The target was a COesterase domain-containing protein from Mycena chlorophos.

Target sequence: MHFKTLTALIVSTLAVSVAAGPTPTPLANGVVAWIVDFQGNGADLTGGSSDELTPVGTNAIQSGELDQQWGIIQDQNGDGGYSIRNVNSGTYLSYTAAYTGAQPLGAQLCGSQYDPVGWTFYETSKGPGFYNIVISPSGGPALAITSWSKDSSSVGNATPLTLQPYNPGSPAAEQEFVLYKPQ

Starting binder sequence: MKYKVIDNDRNPVEVEIDIEGDELPTLEEILLELNEKNPEVAARIAFRILSGEAEYKIDKDRLIKIIKK

Predicted complex (target, then binder):
């Protein structure tokens, strides 16, 4: 009767968990995310300020930096768009033309205490977690949040985010954002 | 009217834009026309102005200067 096998066959998986890079986070109501551009930079509310019209650009991701963390919340009473709320300031991702009534083409992204916009996320061909982030203003073309390449002479500087024409048949890399769960 | 936008920061930029009317253009009008001509230049100028790192001046000869603060 042999019920105690002390043969320590430790199936030790010294299997090295290869640390893959972060896995994209699919959009869901209430997700908190880094919103990461084609360069690997995160959307960043300058100085984490709650001041109206505080610029939003992209910057190198820093773990624990709440200025770079965004709560994405589905609008239950609107057109089904999302608000994008900065974790540090509690203010919304918006754009400069929203308050002037000017055309939003080329508008700078900024923080707003008042206007959550109602952003539409279109999944790109890369699949879940990869999006174009779009508005469809009445009487104008659809516009996507667009990042810009870092100037080769600049190091560490934030790069701008603007609204530019959205062409779903030929999407630009500068308009593709990936969501990651903040670390 | 035709204006010349000059930004002498890191990579000097000169862009001609055309803004309707005879009145002094607003920043919004300048940035819109700049975006149509060169959206990258427009984005970089707008970001620096909005962040308080630059301002603009309109000179006598329809010259729009982007000036570091």
């Amino acid at each position: 009767m042999h019920f105690k096998t002390l043969t320590a066959l430790i199936v030790s998986t010294l299997a090295v968990s290869v640390a893959a890079g972060p896995t994209p986070t699919p959009l869901a109501n209430g997700v908190v995310a880094w919103i990461v551009d084609f360069q690997g930079n995160g959307a960043d509310l300058t100085g984490g300020s709650s001041d109206e019209l505080t610029p939003v650009g992209t910057n190198a991701i820093q773990s624990g930096e709440l200025d770079q963390q965004w709560g994405i919340i589905q609008d239950q009473n609107g057109d089904g768009g999302y608000s994008i709320r900065n974790v540090n300031s509690g203010t919304y991702l918006s754009y400069t033309a929203a308050y002037t009534g000017a055309q939003p083409l080329g508008a700078q992204l900024c923080g707003s205490q008042y206007d959550p916009v109602g952003w539409t996320f279109y999944e790109t061909s890369k699949g879940p977690g990869f999006y174009n982030i779009v508005i469809s203003p009445s009487g104008g073309p659809a516009l996507a949040i667009t990042s810009w390449s870092k100037d080769s002479s600049s190091v560490g500087n934030a790069t701008p985010l603007t609204l530019q024409p959205y062409n779903p048949g030929s999407p630009a890399a500068e308009q593709e954002f990936v969501l990651y769960k903040p670390q | 009217m035709k204006y010349k936008v000059i930004d002498n920061d890191r990579n000097p930029v000169e862009v001609e834009i055309d803004i309707e009317g005879d009145e002094l253009p607003t920043l919004e009008e300048i940035l819109l026309e700049l975006n149509e001509k060169n959206p990258e230049v427009a984005a970089r100028i707008a970001f620096r102005i909005l962040s308080g790192e630059a301002e603009y001046k309109i000179d006598k000869d329809r010259l729009i200067k982007i000036i570091k603060k």

All structures and changes in binding described here came from computation, and none was measured.

When F47T was made in the starting binder, predicted binding to the target fell sharply. Phe47, on the binder's second helix, had rested against the target's Pro55, Gly57, Gln108, Ala158 and Pro160, whereas the mutant could not be placed on the target with confidence. Prolines make good partners for an aromatic ring, and a short, polar threonine probably could not span this patch. The starting design remained the baseline.

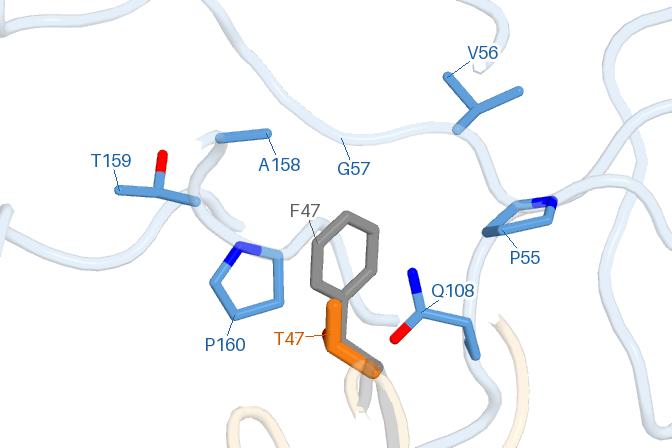
F47T overlaid on the earlier pose near target Pro55, Gln108 and Pro160, with the old side chain in gray, the new one in orange and target residues in blue. The close-ups each come from a single predicted structure, whose polar contacts are dashed; the text counts only contacts that most of the models share.

As for N35W, this mutant was predicted to bind far more loosely. Asn35, on the binder's first helix, had lain against target Gly106 and hydrogen-bonded to Gln164. With tryptophan there, no reliable complex emerged. The indole is much larger than an amide and cannot reproduce its hydrogen-bonding pattern, so either crowding or the loss of that bond may have been responsible. The substitution was dropped.

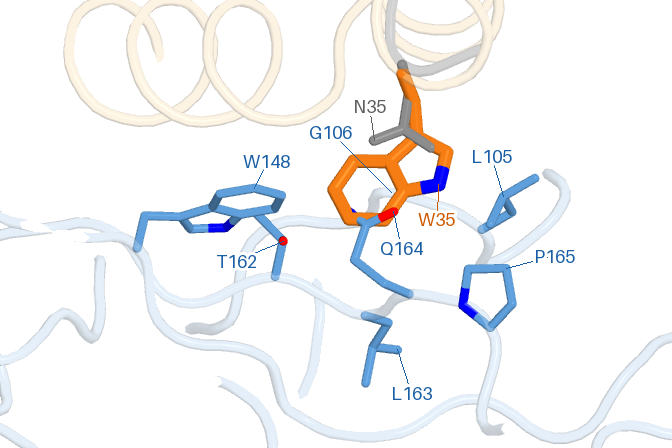
N35W overlaid on the earlier pose, near target Leu105, Gly106, Trp148 and Gln164.

In silico, P39Y lowered affinity for the target by a wide margin. The binder's Pro39, near the start of the second helix, had packed against target Trp148, and the mutant's position was too uncertain to assign contacts. Proline suits the first turn of a helix and offers a compact surface to an indole ring. Tyrosine plausibly gave up both advantages, and the baseline kept its proline.

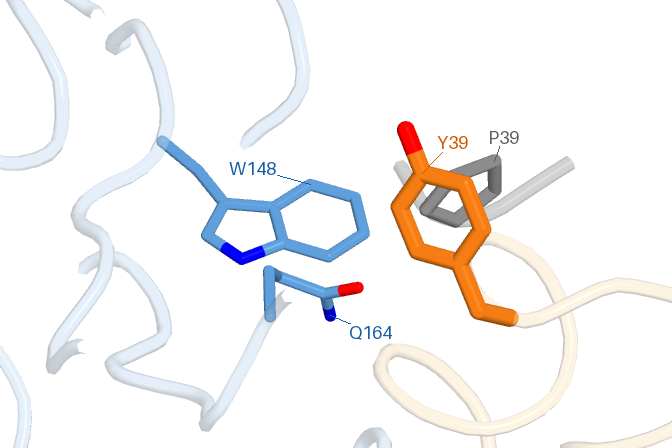
P39Y beside target Trp148 and Gln164.

The computed verdict on E40A/A43L was greatly reduced binding. Both positions lay on the binder's second helix, where Glu40 had touched target Trp148 and Ala43 had sat against Trp148 and Pro160. The mutant had no dependable binding pose. Leucine may have been too bulky for a spot where a methyl group already reached the target, but this mutant alone could not separate the two substitutions. The pair was discarded.

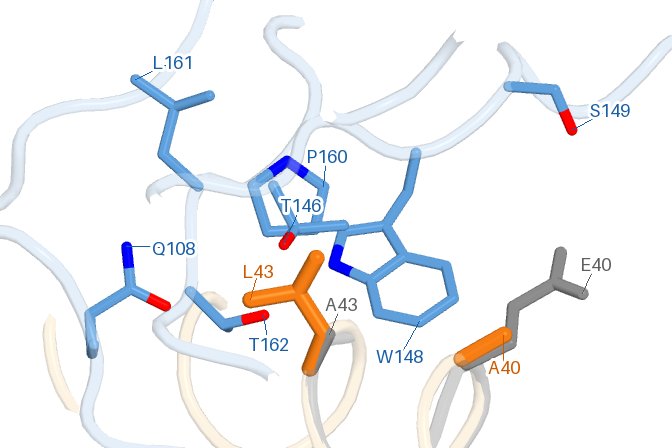
E40A/A43L overlaid on the earlier pose, near target Gln108, Trp148 and Pro160.

The A46M mutant was predicted to bind about as well as the baseline. Ala46, on the binder's second helix, had only grazed target Gln108. Methionine packed against that residue, but the binder's Leu50 lost its contact with target Thr96. The position evidently had room for a longer side chain, though one contact may simply have been traded for another. Alanine stayed.

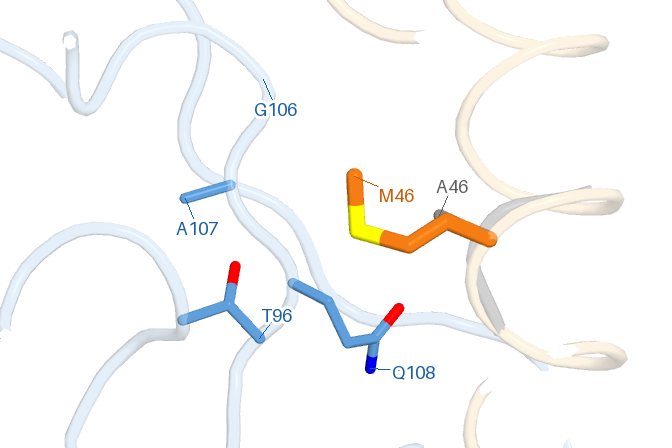
A46M near target Thr96 and Gln108.

The prediction for A43V/F47L was that binding went steeply down. In the baseline, these two residues of the second helix had flanked target Pro160, with Ala43 also meeting Trp148 and Phe47 covering the patch around Pro55 and Gln108. No trustworthy pose was found for the mutant. Valine added a branch in what looked like a tight space, while leucine removed a flat aromatic face. Either could have done the damage, and neither was kept.

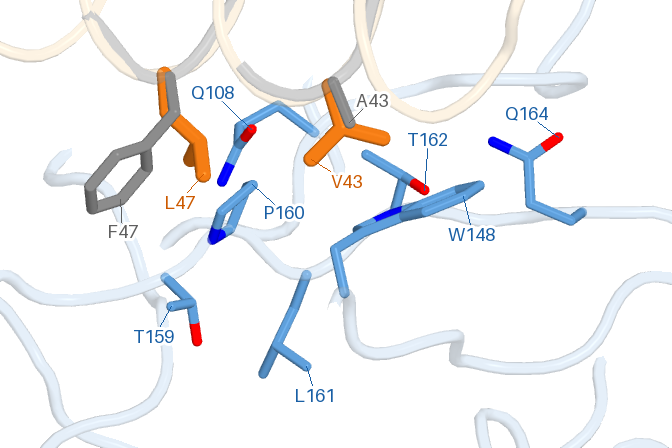
A43V/F47L overlaid on the earlier pose, near target Gln108, Trp148 and Pro160.

When E40A was made by itself, predicted binding went up. Like the glutamate it replaced, the binder's Ala40 packed on target Trp148, and its backbone also formed a hydrogen bond to Ser153. Nearby, binder Arg44 gave up its hydrogen bond to the backbone of target Ser149 and leaned on Ser153 instead. The smaller side chain may have let this target loop settle differently against the helix. The result also pointed to leucine at position 43 as the likely trouble in E40A/A43L. This mutant became the baseline.

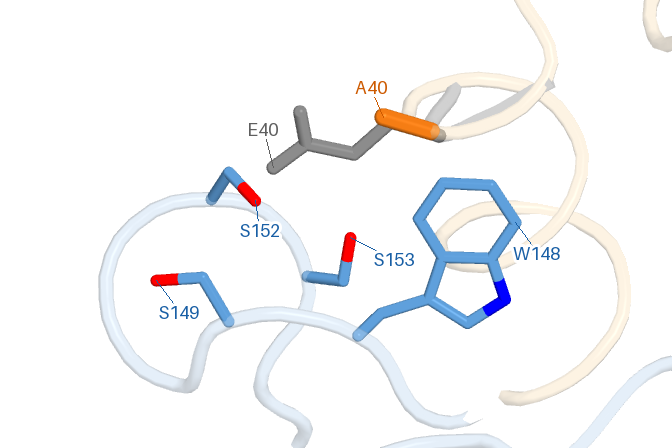
E40A with target Trp148, Ser149, Ser152 and Ser153.

As for N35S, the modelled binder held the target much more loosely. The binder's Asn35 had still been hydrogen-bonded to target Gln164, and with serine the complex could no longer be modelled convincingly. Serine is polar but shorter, and its hydroxyl may not have reached the glutamine. Since both a larger and a smaller residue had fared badly, the length and amide group of asparagine appeared to matter. Asn35 was retained.

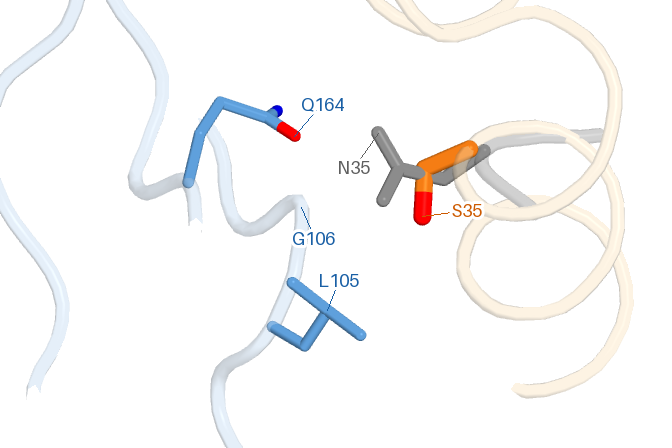
N35S near target Leu105, Gly106 and Gln164.

In silico, R10P/A40P lowered affinity. Arg10, in a binder loop, had brushed target Ser154, Val155 and Gly156, and proline brushed only Ser154. Pro40 preserved both the packing on target Trp148 and the backbone hydrogen bond to Ser153. Farther along the helix, however, target Gln108 lost its hydrogen bond to the backbone of binder Ala43 and its packing with Ala46. A more rigid backbone may have shifted the helix, though neither proline could be blamed individually. The E40A design remained the baseline.

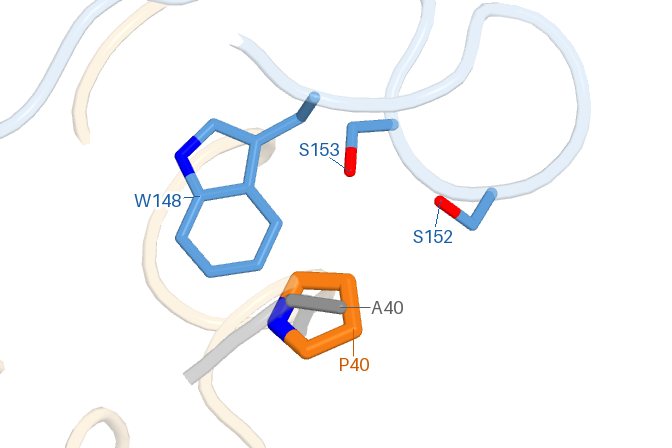
The A40P substitution beside target Trp148, Ser152 and Ser153.

The computed verdict on A40E/A46S was improved binding. The binder's Ser46 packed on target Gln108, as alanine had, and added a hydrogen bond to it. The restored Glu40 still touched target Trp148 but lacked the backbone bond to Ser153. Elsewhere, binder Leu32 regained target Leu105, and Arg44 moved off Ser153 to recover its bond to the Ser149 backbone, while binder Phe47 and Arg48 lost contact with Val155.

Because position 40 had reverted, this mutant differed from the starting binder only by A46S, yet it outperformed a baseline that had already beaten the start. That suggested a real contribution from serine, probably because its hydroxyl gave the glutamine amide a partner that neither alanine nor methionine had supplied. Both substitutions were carried into the new baseline.

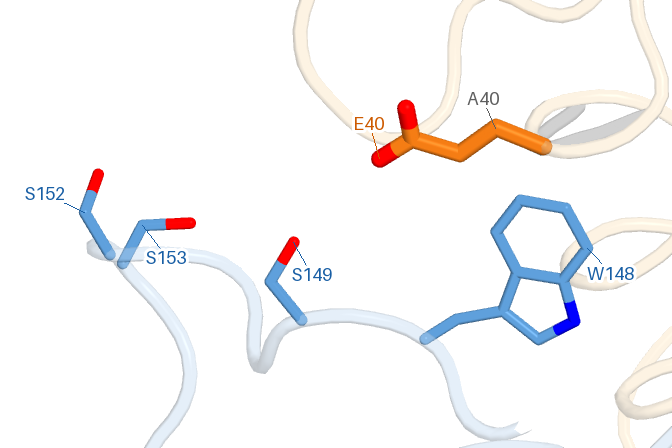
The A40E substitution beside target Trp148, Ser149, Ser152 and Ser153.

The R44H mutant was predicted to bind the target better. Arg44, in the binder's second helix, had hydrogen-bonded to the backbone of target Ser149. Histidine kept that bond and also packed against Lys150, Asp151 and Pro160, while binder Arg48 gained packing and a hydrogen bond with target Ser153. The compact imidazole seemed to fit this loop more closely than a long, flexible arginine, and being mostly neutral it may have sat more comfortably near Lys150. His44 joined Ser46 in the baseline.

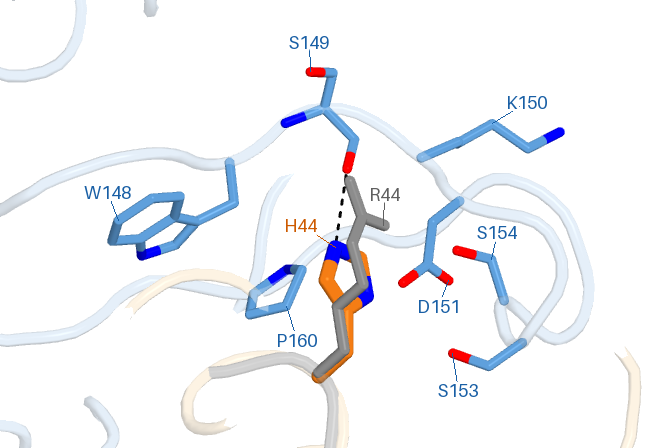
R44H among target Ser149, Lys150, Asp151, Ser153 and Pro160.

For F47W, the prediction was that binding stayed flat. Tryptophan kept the contacts that binder Phe47 had made with target Pro55, Gly57, Gln108 and Pro160, adding Val56 but losing Ala158 and Thr159. The binder's Arg10 also picked up a hydrogen bond to the backbone of target Ser153. Set beside the threonine result, this suggested that the patch needed a broad ring but gained nothing from a larger one. Phenylalanine stayed in the baseline.

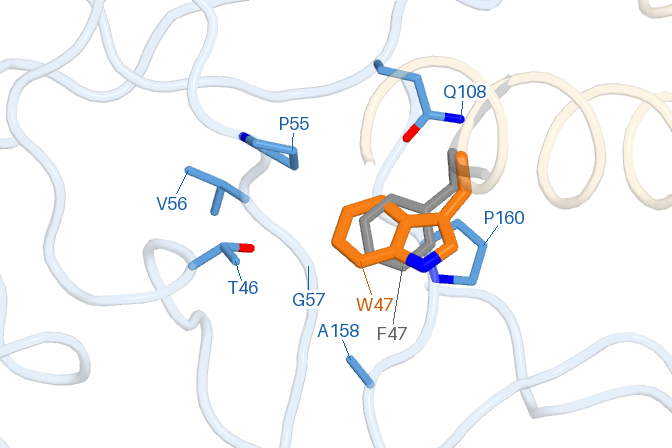
F47W near target Pro55, Val56, Gly57, Gln108, Ala158 and Pro160.

When R10K was made, predicted binding stayed put. In the binder's loop, Arg10 had by now come to rest on target Ser152 and Ser153, whereas lysine made only glancing contact with Ser152. The positive charge was preserved, and the lost packing apparently counted for little at this edge of the interface. The baseline was unchanged.

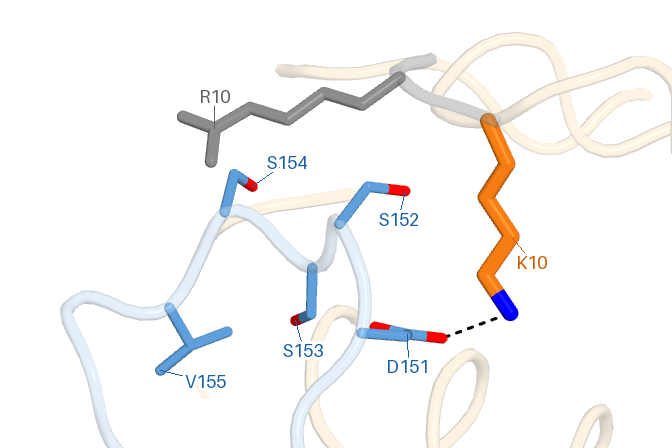
R10K beside the target loop from Asp151 to Val155.

As for E40R, the mutant was expected to bind much like the baseline. Arginine at binder position 40 packed on target Trp148, as glutamate had, and added hydrogen bonds to both the backbone and the side chain of Ser149. The contacts did not explain why these brought no gain. Tolerance of a charge reversal suggested that the sign of the charge mattered little here, and Glu40 was kept.

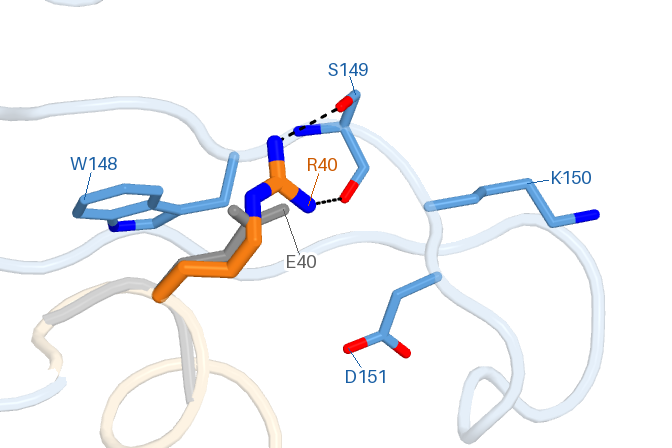
E40R with target Trp148, Ser149, Lys150 and Asp151.

In silico, R10Y did not appreciably alter affinity. Where binder Arg10 had packed on target Ser152 and Ser153, tyrosine packed on Asp151 and Ser153, and binder His44 gained a hydrogen bond to Asp151. Arginine, lysine and tyrosine had thus performed alike, which implied that this loop position required neither a charge nor one particular shape. The substitution was not adopted.

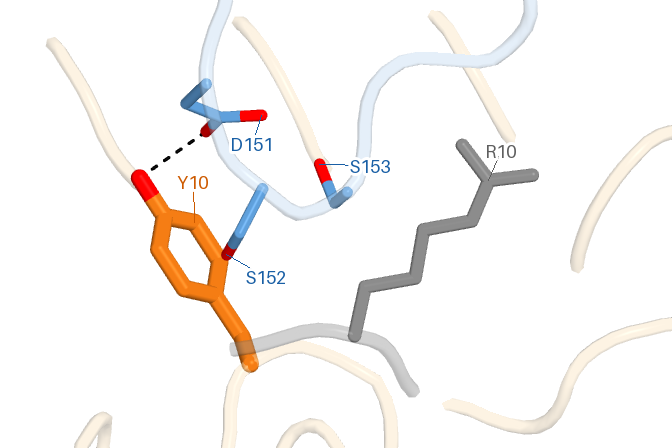
R10Y near target Asp151, Ser152 and Ser153, with the earlier binder overlaid on the new pose.

The best design overall was the starting binder with R44H/A46S. It had a confidently modelled interface and was predicted to bind far better than the start.

Final binder sequence: MKYKVIDNDRNPVEVEIDIEGDELPTLEEILLELNEKNPEVAAHISFRILSGEAEYKIDKDRLIKIIKK

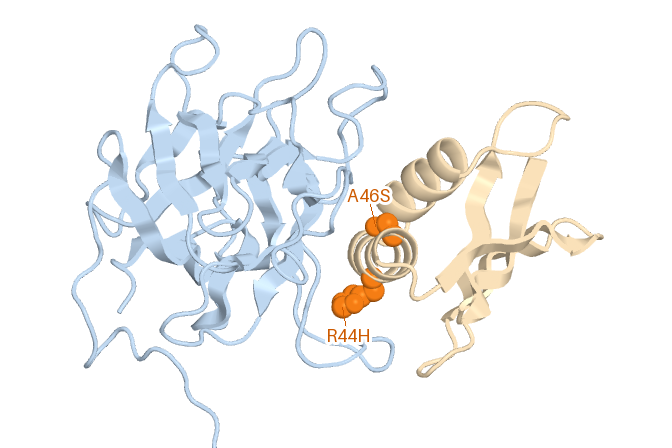
The whole final complex, with the target in pale blue, the binder in pale orange and the side chains changed by R44H/A46S as orange spheres.

Taken together, the predictions favored an interface carried mainly by the binder's second helix. They favored an aromatic ring at position 47 over target Pro55, Gly57 and Pro160, with proline at 39 and probably a residue as small as alanine at 43 against target Trp148. The preferred polar partners were histidine at 44 for the target's Ser149 to Asp151 loop, serine at 46 for Gln108 and, from the first helix, asparagine at 35 for Gln164. Binder Leu32 and Leu50 added packing on target Leu105 and Pro55, respectively, but were never varied. Positions 10 and 40 accepted quite different side chains, though not prolines at both together. The predictions argued against a small polar residue at 47, a bulky aromatic at 35 or 39, a shorter side chain at 35 and, less certainly, added bulk at 43.